# Shaping a Minibinder Against a PadR-Domain Protein

The target is a transcription regulator PadR N-terminal domain-containing protein: MVLAYRGMDADRRAQWLRGVLDLCVLGLLDSGESYGYELAQALGDAGLGQIRGGTLYPVLLRLQRAGLVTTRWHGGDTGPARKYYRLSAAGRAALTQASADWSAFTGSVRTTLRQEER

The starting binder has 70 residues: MSEAEREGMNEMREMAEGFRAELRAGNREIVQDLLEELREIRDTPLASERIRELARRLVEEMEAALAAAQ

The two are predicted to dock like this:
């Protein structure tokens, strides 16, 4: 197995992800409430790499403090409860705006890449 | 121990890992938020006794780590 052909550089992916992980988490929660382990799996399935709790939970807590997600405990009747996250109304608005901002930003970046390919 | 309880225990250990990383980075607000989350888990009657006990131990560890970082 030759590492030279494994796709995107893992260091570059991690560097870029730091700036966009909040948006990714908001986007995943648009489908419904979820919990930390499930979110980490979904990020990996999307090709963003193995996201550890040490990276993911600070994002979730930042979003919660900003009022963009809310939490509730669920499932305690028959066993241990689990903490679920969901978008608040403000979170849905933020997702819409940040998605548009990201599209505009990436469009600008792509313009500079095309100019440099001449 | 049930699979759901095992997953919950693992999630708390990951929160503690995040706490240590954010403490090293000097992010005091995030560190306090993570600590407060573990305190809520320690104190909620909705969590199992095993979950609350792990949360208690992690809170003690995190409080000690904050004190040592002075």
């Amino acid at each position: 197995m030759v590492l030279a052909y494994r796709g995107m550089d893992a260091d570059r992916r991690a560097q870029w992800l730091r700036g966009v992980l909040d948006l990714c988490v908001l986007g995943l929660l648009d489908s419904g409430e979820s919990y930390g382990y499930e979110l980490a799996q979904a990020l990996g399935d999307a090709g963003l790499g193995q996201i550890r709790g040490g990276t993911l939970y600070p994002v979730l807590l930042r979003l919660q403090r900003a009022g963009l997600v809310t939490t509730r405990w669920h499932g305690g009747d028959t066993g241990p409860a689990r903490k679920y996250y969901r978008l608040s109304a403000a979170g849905r608005a933020a997702l819409t705006q940040a998605s548009a901002d990201w599209s505009a930003f990436t469009g600008s970046v792509r313009t500079t890449l095309r100019q440099e390919e001449r | 121990m049930s699979e759901a309880e095992r997953e919950g225990m693992n999630e708390m250990r990951e929160m503690a890992e995040g706490f240590r990383a954010e403490l090293r980075a000097g992010n005091r607000e995030i560190v306090q938020d993570l600590l407060e989350e573990l305190r809520e888990i320690r104190d909620t009657p909705l969590a199992s006794e095993r979950i609350r006990e792990l949360a208690r131990r992690l809170v003690e560890e995190m409080e000690a780590a904050l004190a040592a970082a002075q």

The target site spans helices (Tyr37, Tyr57, Pro58, Leu61, Arg62, Arg65), strands (Trp73, Arg82, Lys83) and loops (Arg52, Pro80, Ala81). The binder faces it with its first two helices and the loop that follows.

Every structure here is computed, and every effect comes from comparing predicted interfaces, not from measurement. Each mutant is made from, and judged against, the best binder so far, called the template.

## Along the two helices

Q: Binder Ser2 grazes target Pro80, Glu7 forms a salt bridge with target Arg82, and Glu11 hydrogen-bonds to the target's Tyr37 backbone and touches its Tyr57. How does Ser2→Arg + Glu7→Arg + Glu11→Tyr alter recognition?

A: Predicted recognition worsens greatly, and no reliable binding arrangement emerges. Arg7 may repel target Arg82 and Tyr11 may not fit, but the mutations cannot be judged separately.

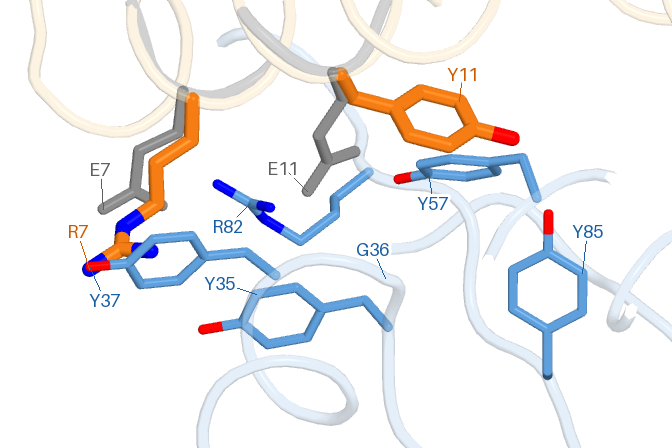
Glu11→Tyr and Glu7→Arg are overlaid on the earlier pose near target Tyr37, Tyr57 and Arg82, with old side chains gray, new ones orange and target residues blue. Each close-up shows one of several predicted models, with close polar atoms joined by dashes; the text follows the consensus of the predictions, so the two can differ.

Q: Binder Glu29, in helix 2, forms a salt bridge with target Arg65. Is it true that Glu29→Tyr leaves binding unaffected?

A: No, binding is predicted to drop, and the binder's placement becomes uncertain. Losing the charge pair is the likely cause.

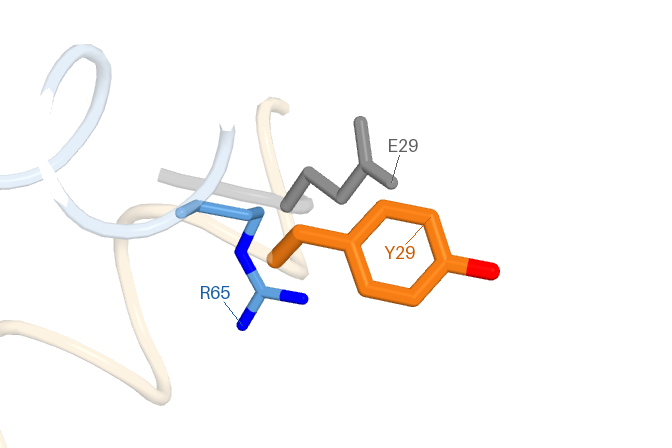
Glu29→Tyr is shown beside target Arg65.

Q: Binder Met12, in helix 1, has no lasting target contact. Would Met12→Ala hurt how the binder sticks?

A: No, it is expected to help, and this becomes the template. Ala12 makes no lasting contact either, so the cause is unclear. Elsewhere, binder Ile30, Asp33 and Glu40 gain packing against target Arg62, Leu61 and Trp73 respectively.

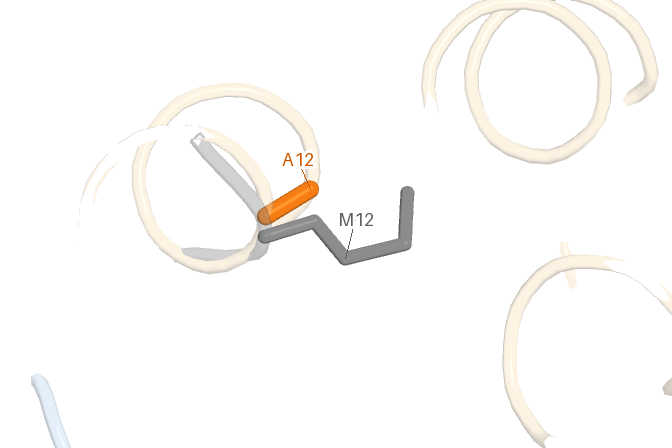
Met12→Ala is shown with no target residue close enough to draw.

Q: In helix 1, binder Glu7 touches target Tyr37 and pairs with Arg82, while binder Glu22 rests on target Pro58. Does Glu7→Gln + Glu22→Gln improve affinity?

A: No, predicted affinity drops, with no dependable docking. Removing negative charge may weaken attraction to this arginine-rich site.

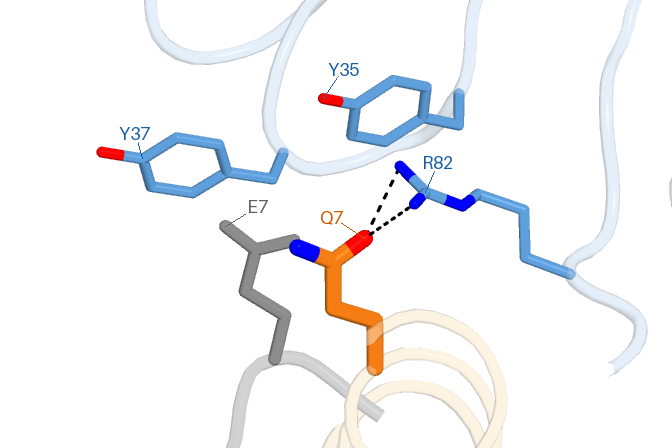
Glu7→Gln is shown near target Tyr37 and Arg82.

Q: Binder Glu7 still pairs with target Arg82, and its neighbour Gly8 has no consistent partner. What should Glu7→Gln + Gly8→Gln do to binding strength?

A: The prediction is stronger binding, so both mutations are kept. Gln7 hydrogen-bonds to target Arg82, while Gln8 meets target Pro80 and hydrogen-bonds to the Ala81 backbone. This new hold on the loop may outweigh losses elsewhere, including binder Glu22's contact with target Pro58.

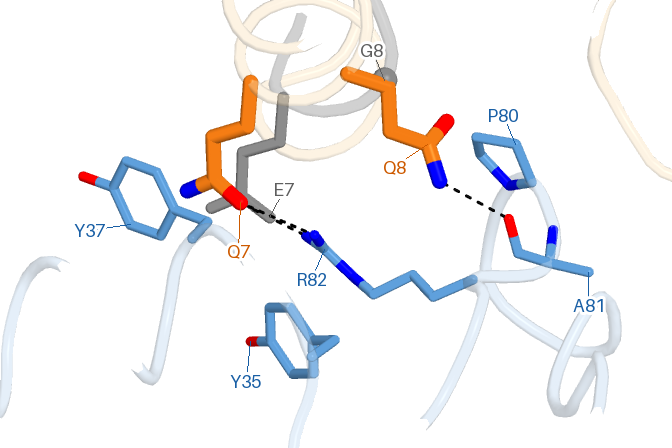
Glu7→Gln + Gly8→Gln is shown with target Tyr37, Pro80, Ala81 and Arg82.

Q: Binder Glu37, in helix 2, forms a salt bridge with target Lys83. Would the Glu37→Tyr mutant bind more weakly or more strongly?

A: More weakly, by prediction. The ring lies against target Tyr57, Leu61 and Lys83, but apparently cannot make up for the salt bridge. Binder Glu17 also loses its pairing with target Arg52.

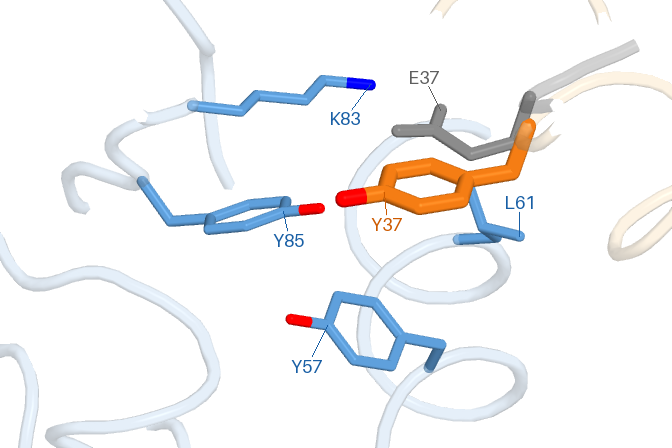
Glu37→Tyr is shown among target Tyr57, Leu61 and Lys83.

Q: Binder Glu14 pairs with target Arg52 and hydrogen-bonds to the Gly53 and Gly54 backbone. Binder Glu40 bonds to target Trp73 and Lys83, and binder Ser48 brushes target Pro80. How does Glu14→Asp + Glu40→Asp + Ser48→Asp alter recognition?

A: Modelled recognition worsens. Asp14 and Asp40 keep their salt bridges but lose the hydrogen bonds, and Asp48 finds no stable partner. Aspartate may be too short, though no single mutation can be blamed.

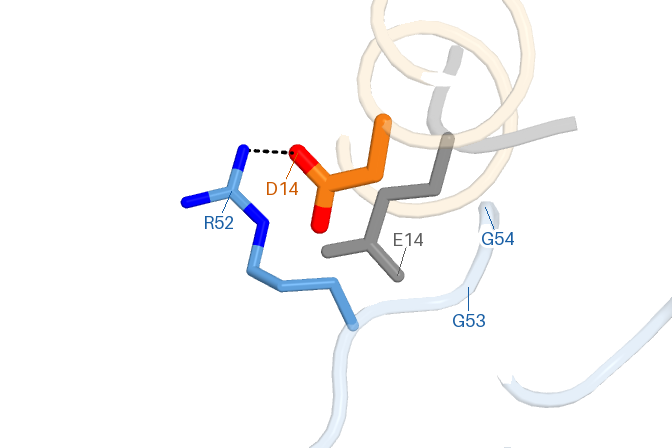
Glu14→Asp is shown beside target Arg52, Gly53 and Gly54.

Q: Binder Glu11 hydrogen-bonds to target Tyr57 and the backbone of target Tyr37. Is it true that Glu11→His leaves binding unaffected?

A: No, computed binding falls sharply. Histidine touches target Gly36 and Tyr37 and keeps the Tyr57 bond, but loses the backbone bond. A carboxylate probably suits the exposed amides at the start of this target helix much better.

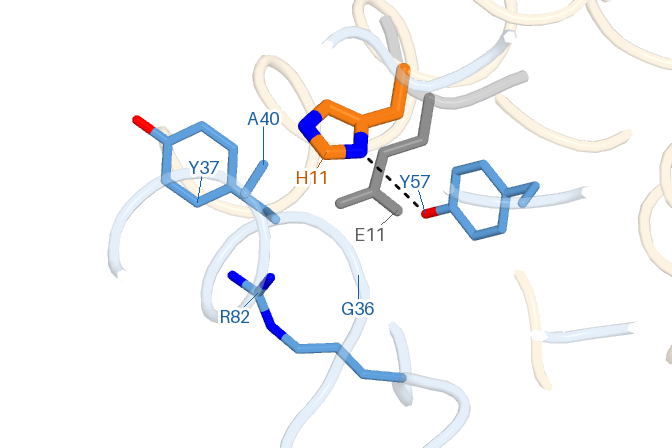
Glu11→His is shown with target Gly36, Tyr37 and Tyr57.

## The binder loop and target Trp73

Q: Binder Ala47, in the loop after helix 2, makes no persistent contact. Would Ala47→Val hurt binding?

A: No, it is predicted to help, and Val47 joins the template. It reaches target Trp73, plausibly burying more of the ring. Binder Glu11 also gains a salt bridge with target Arg82, and binder Glu22 returns to target Pro58.

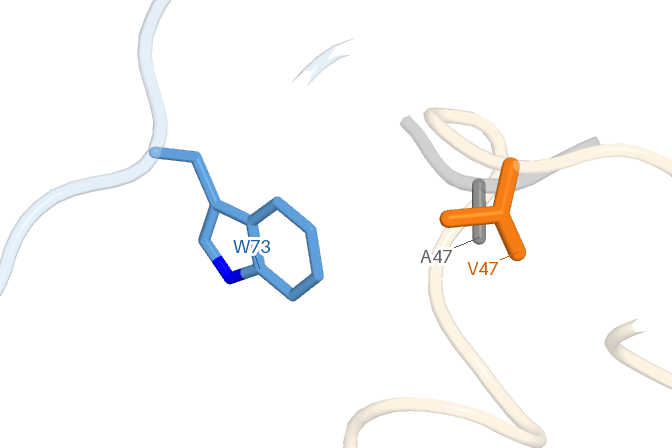
Ala47→Val is shown beside target Trp73.

Q: Binder Gln7 hydrogen-bonds to target Arg82, Met15 leans on target Tyr57, and Leu46 on target Trp73. Does Gln7→Asp + Met15→Phe + Leu46→Gln improve affinity?

A: No, predicted affinity drops steeply. Phe15 still meets target Tyr57, but Asp7 loses target Arg82, Gln46 leaves target Trp73, and binder Glu11 loses its backbone bond. Any of these losses could contribute.

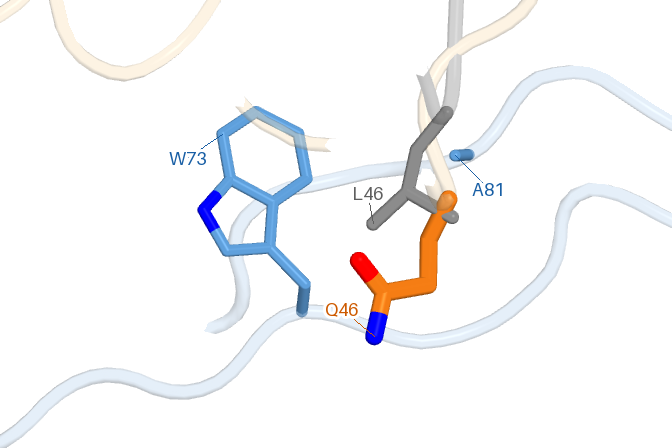
Leu46→Gln is shown near target Trp73 and Ala81.

Q: With binder Leu46 resting on target Trp73, what would you expect Leu46→Phe to do to binding?

A: It is expected to weaken it. Phenylalanine touches target Trp73 and Ala81, but binder Glu40 loses its packing against that tryptophan. The larger side chain may crowd the patch.

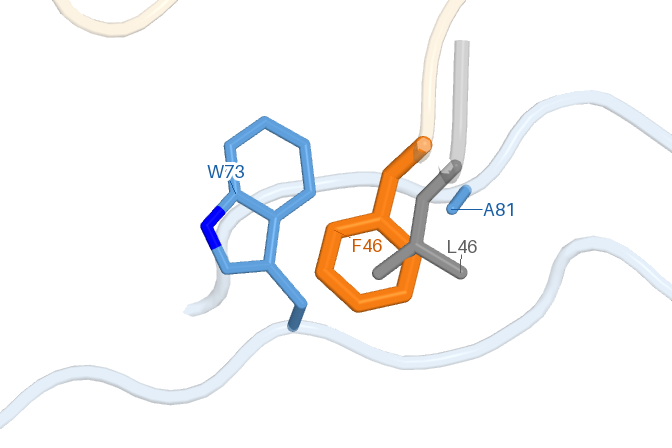
Leu46→Phe is shown near target Trp73 and Ala81.

## Around the target's arginines, and binder helix 3

Q: Binder Ala4 touches target Pro80, Asn10 has no regular partner, and Ile30, in helix 2, lies against target Pro58 and Arg62. Would Ala4→Gly + Asn10→Gln + Ile30→Asp make binding weaker or stronger?

A: Stronger, as modelled, and all three are carried forward. Gly4 only skims the target and Gln10 has no firm contact, while Asp30 forms salt bridges with target Arg62 and Arg65. Charge pairing is the likeliest explanation, although this mutant does not isolate it.

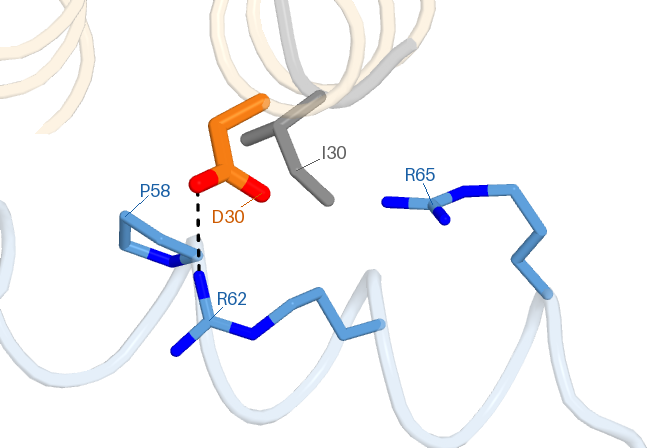
Ile30→Asp is shown with target Pro58, Arg62 and Arg65.

Q: Binder Gln7 touches target Tyr37 and hydrogen-bonds to Arg82. How does the reversal Gln7→Glu alter recognition?

A: Predicted recognition is essentially unchanged, so Gln7 stays. Glutamate restores the salt bridge to target Arg82, and either interaction seems adequate. This hints that Gly8→Gln drove the earlier gain, and Glu22→Gln the earlier loss, when each accompanied Glu7→Gln.

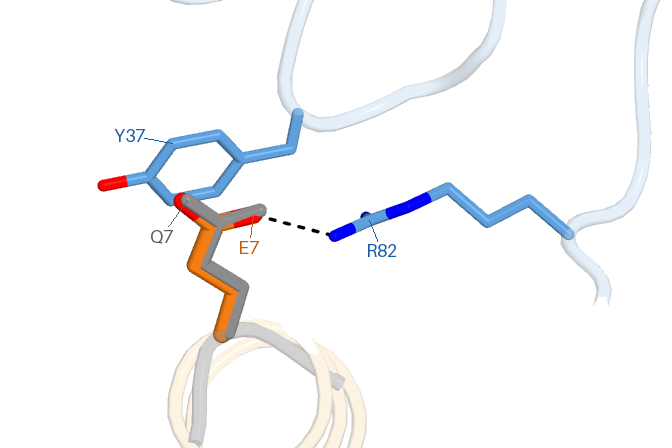
Gln7→Glu is shown with target Tyr37 and Arg82.

Q: Binder Asp30 pairs with target Arg62 and Arg65. Is it true that Asp30→Asn leaves binding unaffected?

A: No, binding is computed to drop. Asparagine touches target Pro58 but forms no salt bridges. Since the side chains are similar in size, charge is probably what matters.

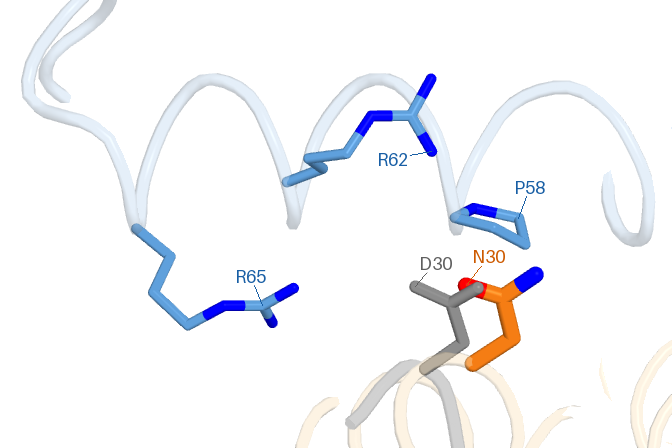
Asp30→Asn is shown with target Pro58, Arg62 and Arg65.

Q: Would Asp30→Tyr, replacing that same partner of the target's arginines, hurt how the binder sticks?

A: Yes, it is predicted to hurt badly. Tyrosine lies against target Arg62 without the salt bridges, and binder Glu37 loses contact with target Leu61. Bulk may compound the loss of charge.

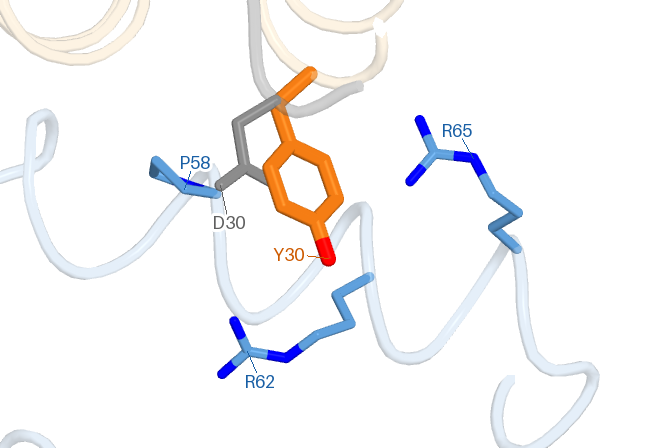
Asp30→Tyr is shown with target Pro58, Arg62 and Arg65.

Q: Binder Ala69, in helix 3, has no sustained target contact. Does Ala69→Ser improve affinity?

A: No, predicted affinity holds steady, and the template keeps Ala69. Serine does not engage the target either, which probably explains the result.

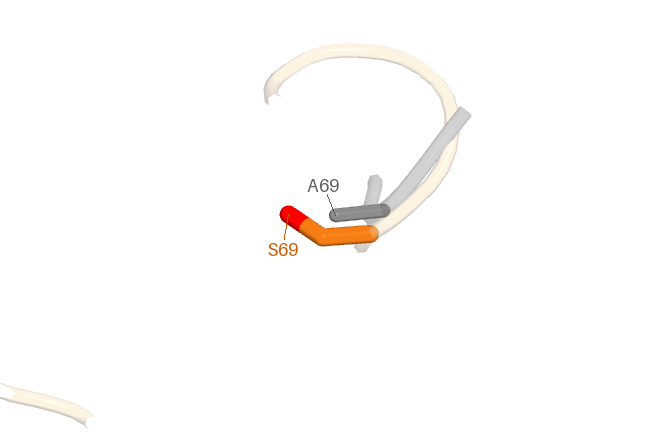
Ala69→Ser is shown with no target residue close enough to draw.

## The whole interface

The best design carries Ala4→Gly + Glu7→Gln + Gly8→Gln + Asn10→Gln + Met12→Ala + Ile30→Asp + Ala47→Val. Its interface is confidently modelled, and it is predicted to bind far better than the starting binder.

Its sequence is: MSEGERQQMQEAREMAEGFRAELRAGNREDVQDLLEELREIRDTPLVSERIRELARRLVEEMEAALAAAQ

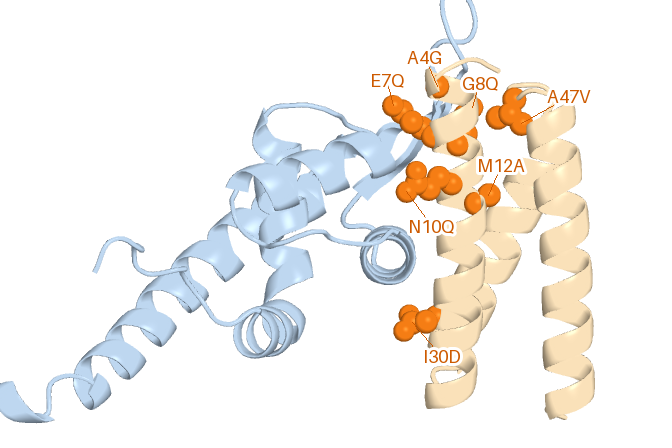
The final complex shows the target in pale blue, the binder in pale orange and the side chains changed from the start as orange spheres.

The predictions favor an acidic helix 2, with binder Glu29 facing target Arg65, Asp30 facing target Arg62 and Arg65, and Glu37 facing target Lys83. In helix 1, they favor Glu11 at the target's Tyr37 backbone, alanine over methionine at 12, and either glutamine or glutamate at 7. Support for binder Gln8, Glu22 and the long acids at 14 and 40 is less direct, coming from combined mutations. In the binder loop, aliphatic Leu46 and Val47 suit target Trp73.

The predictions disfavor neutralising binder Asp30, putting phenylalanine at 46, and trading the acids at 11, 29, 30 or 37 for aromatic rings. In these models, extra packing does not repay a lost salt bridge or backbone hydrogen bond.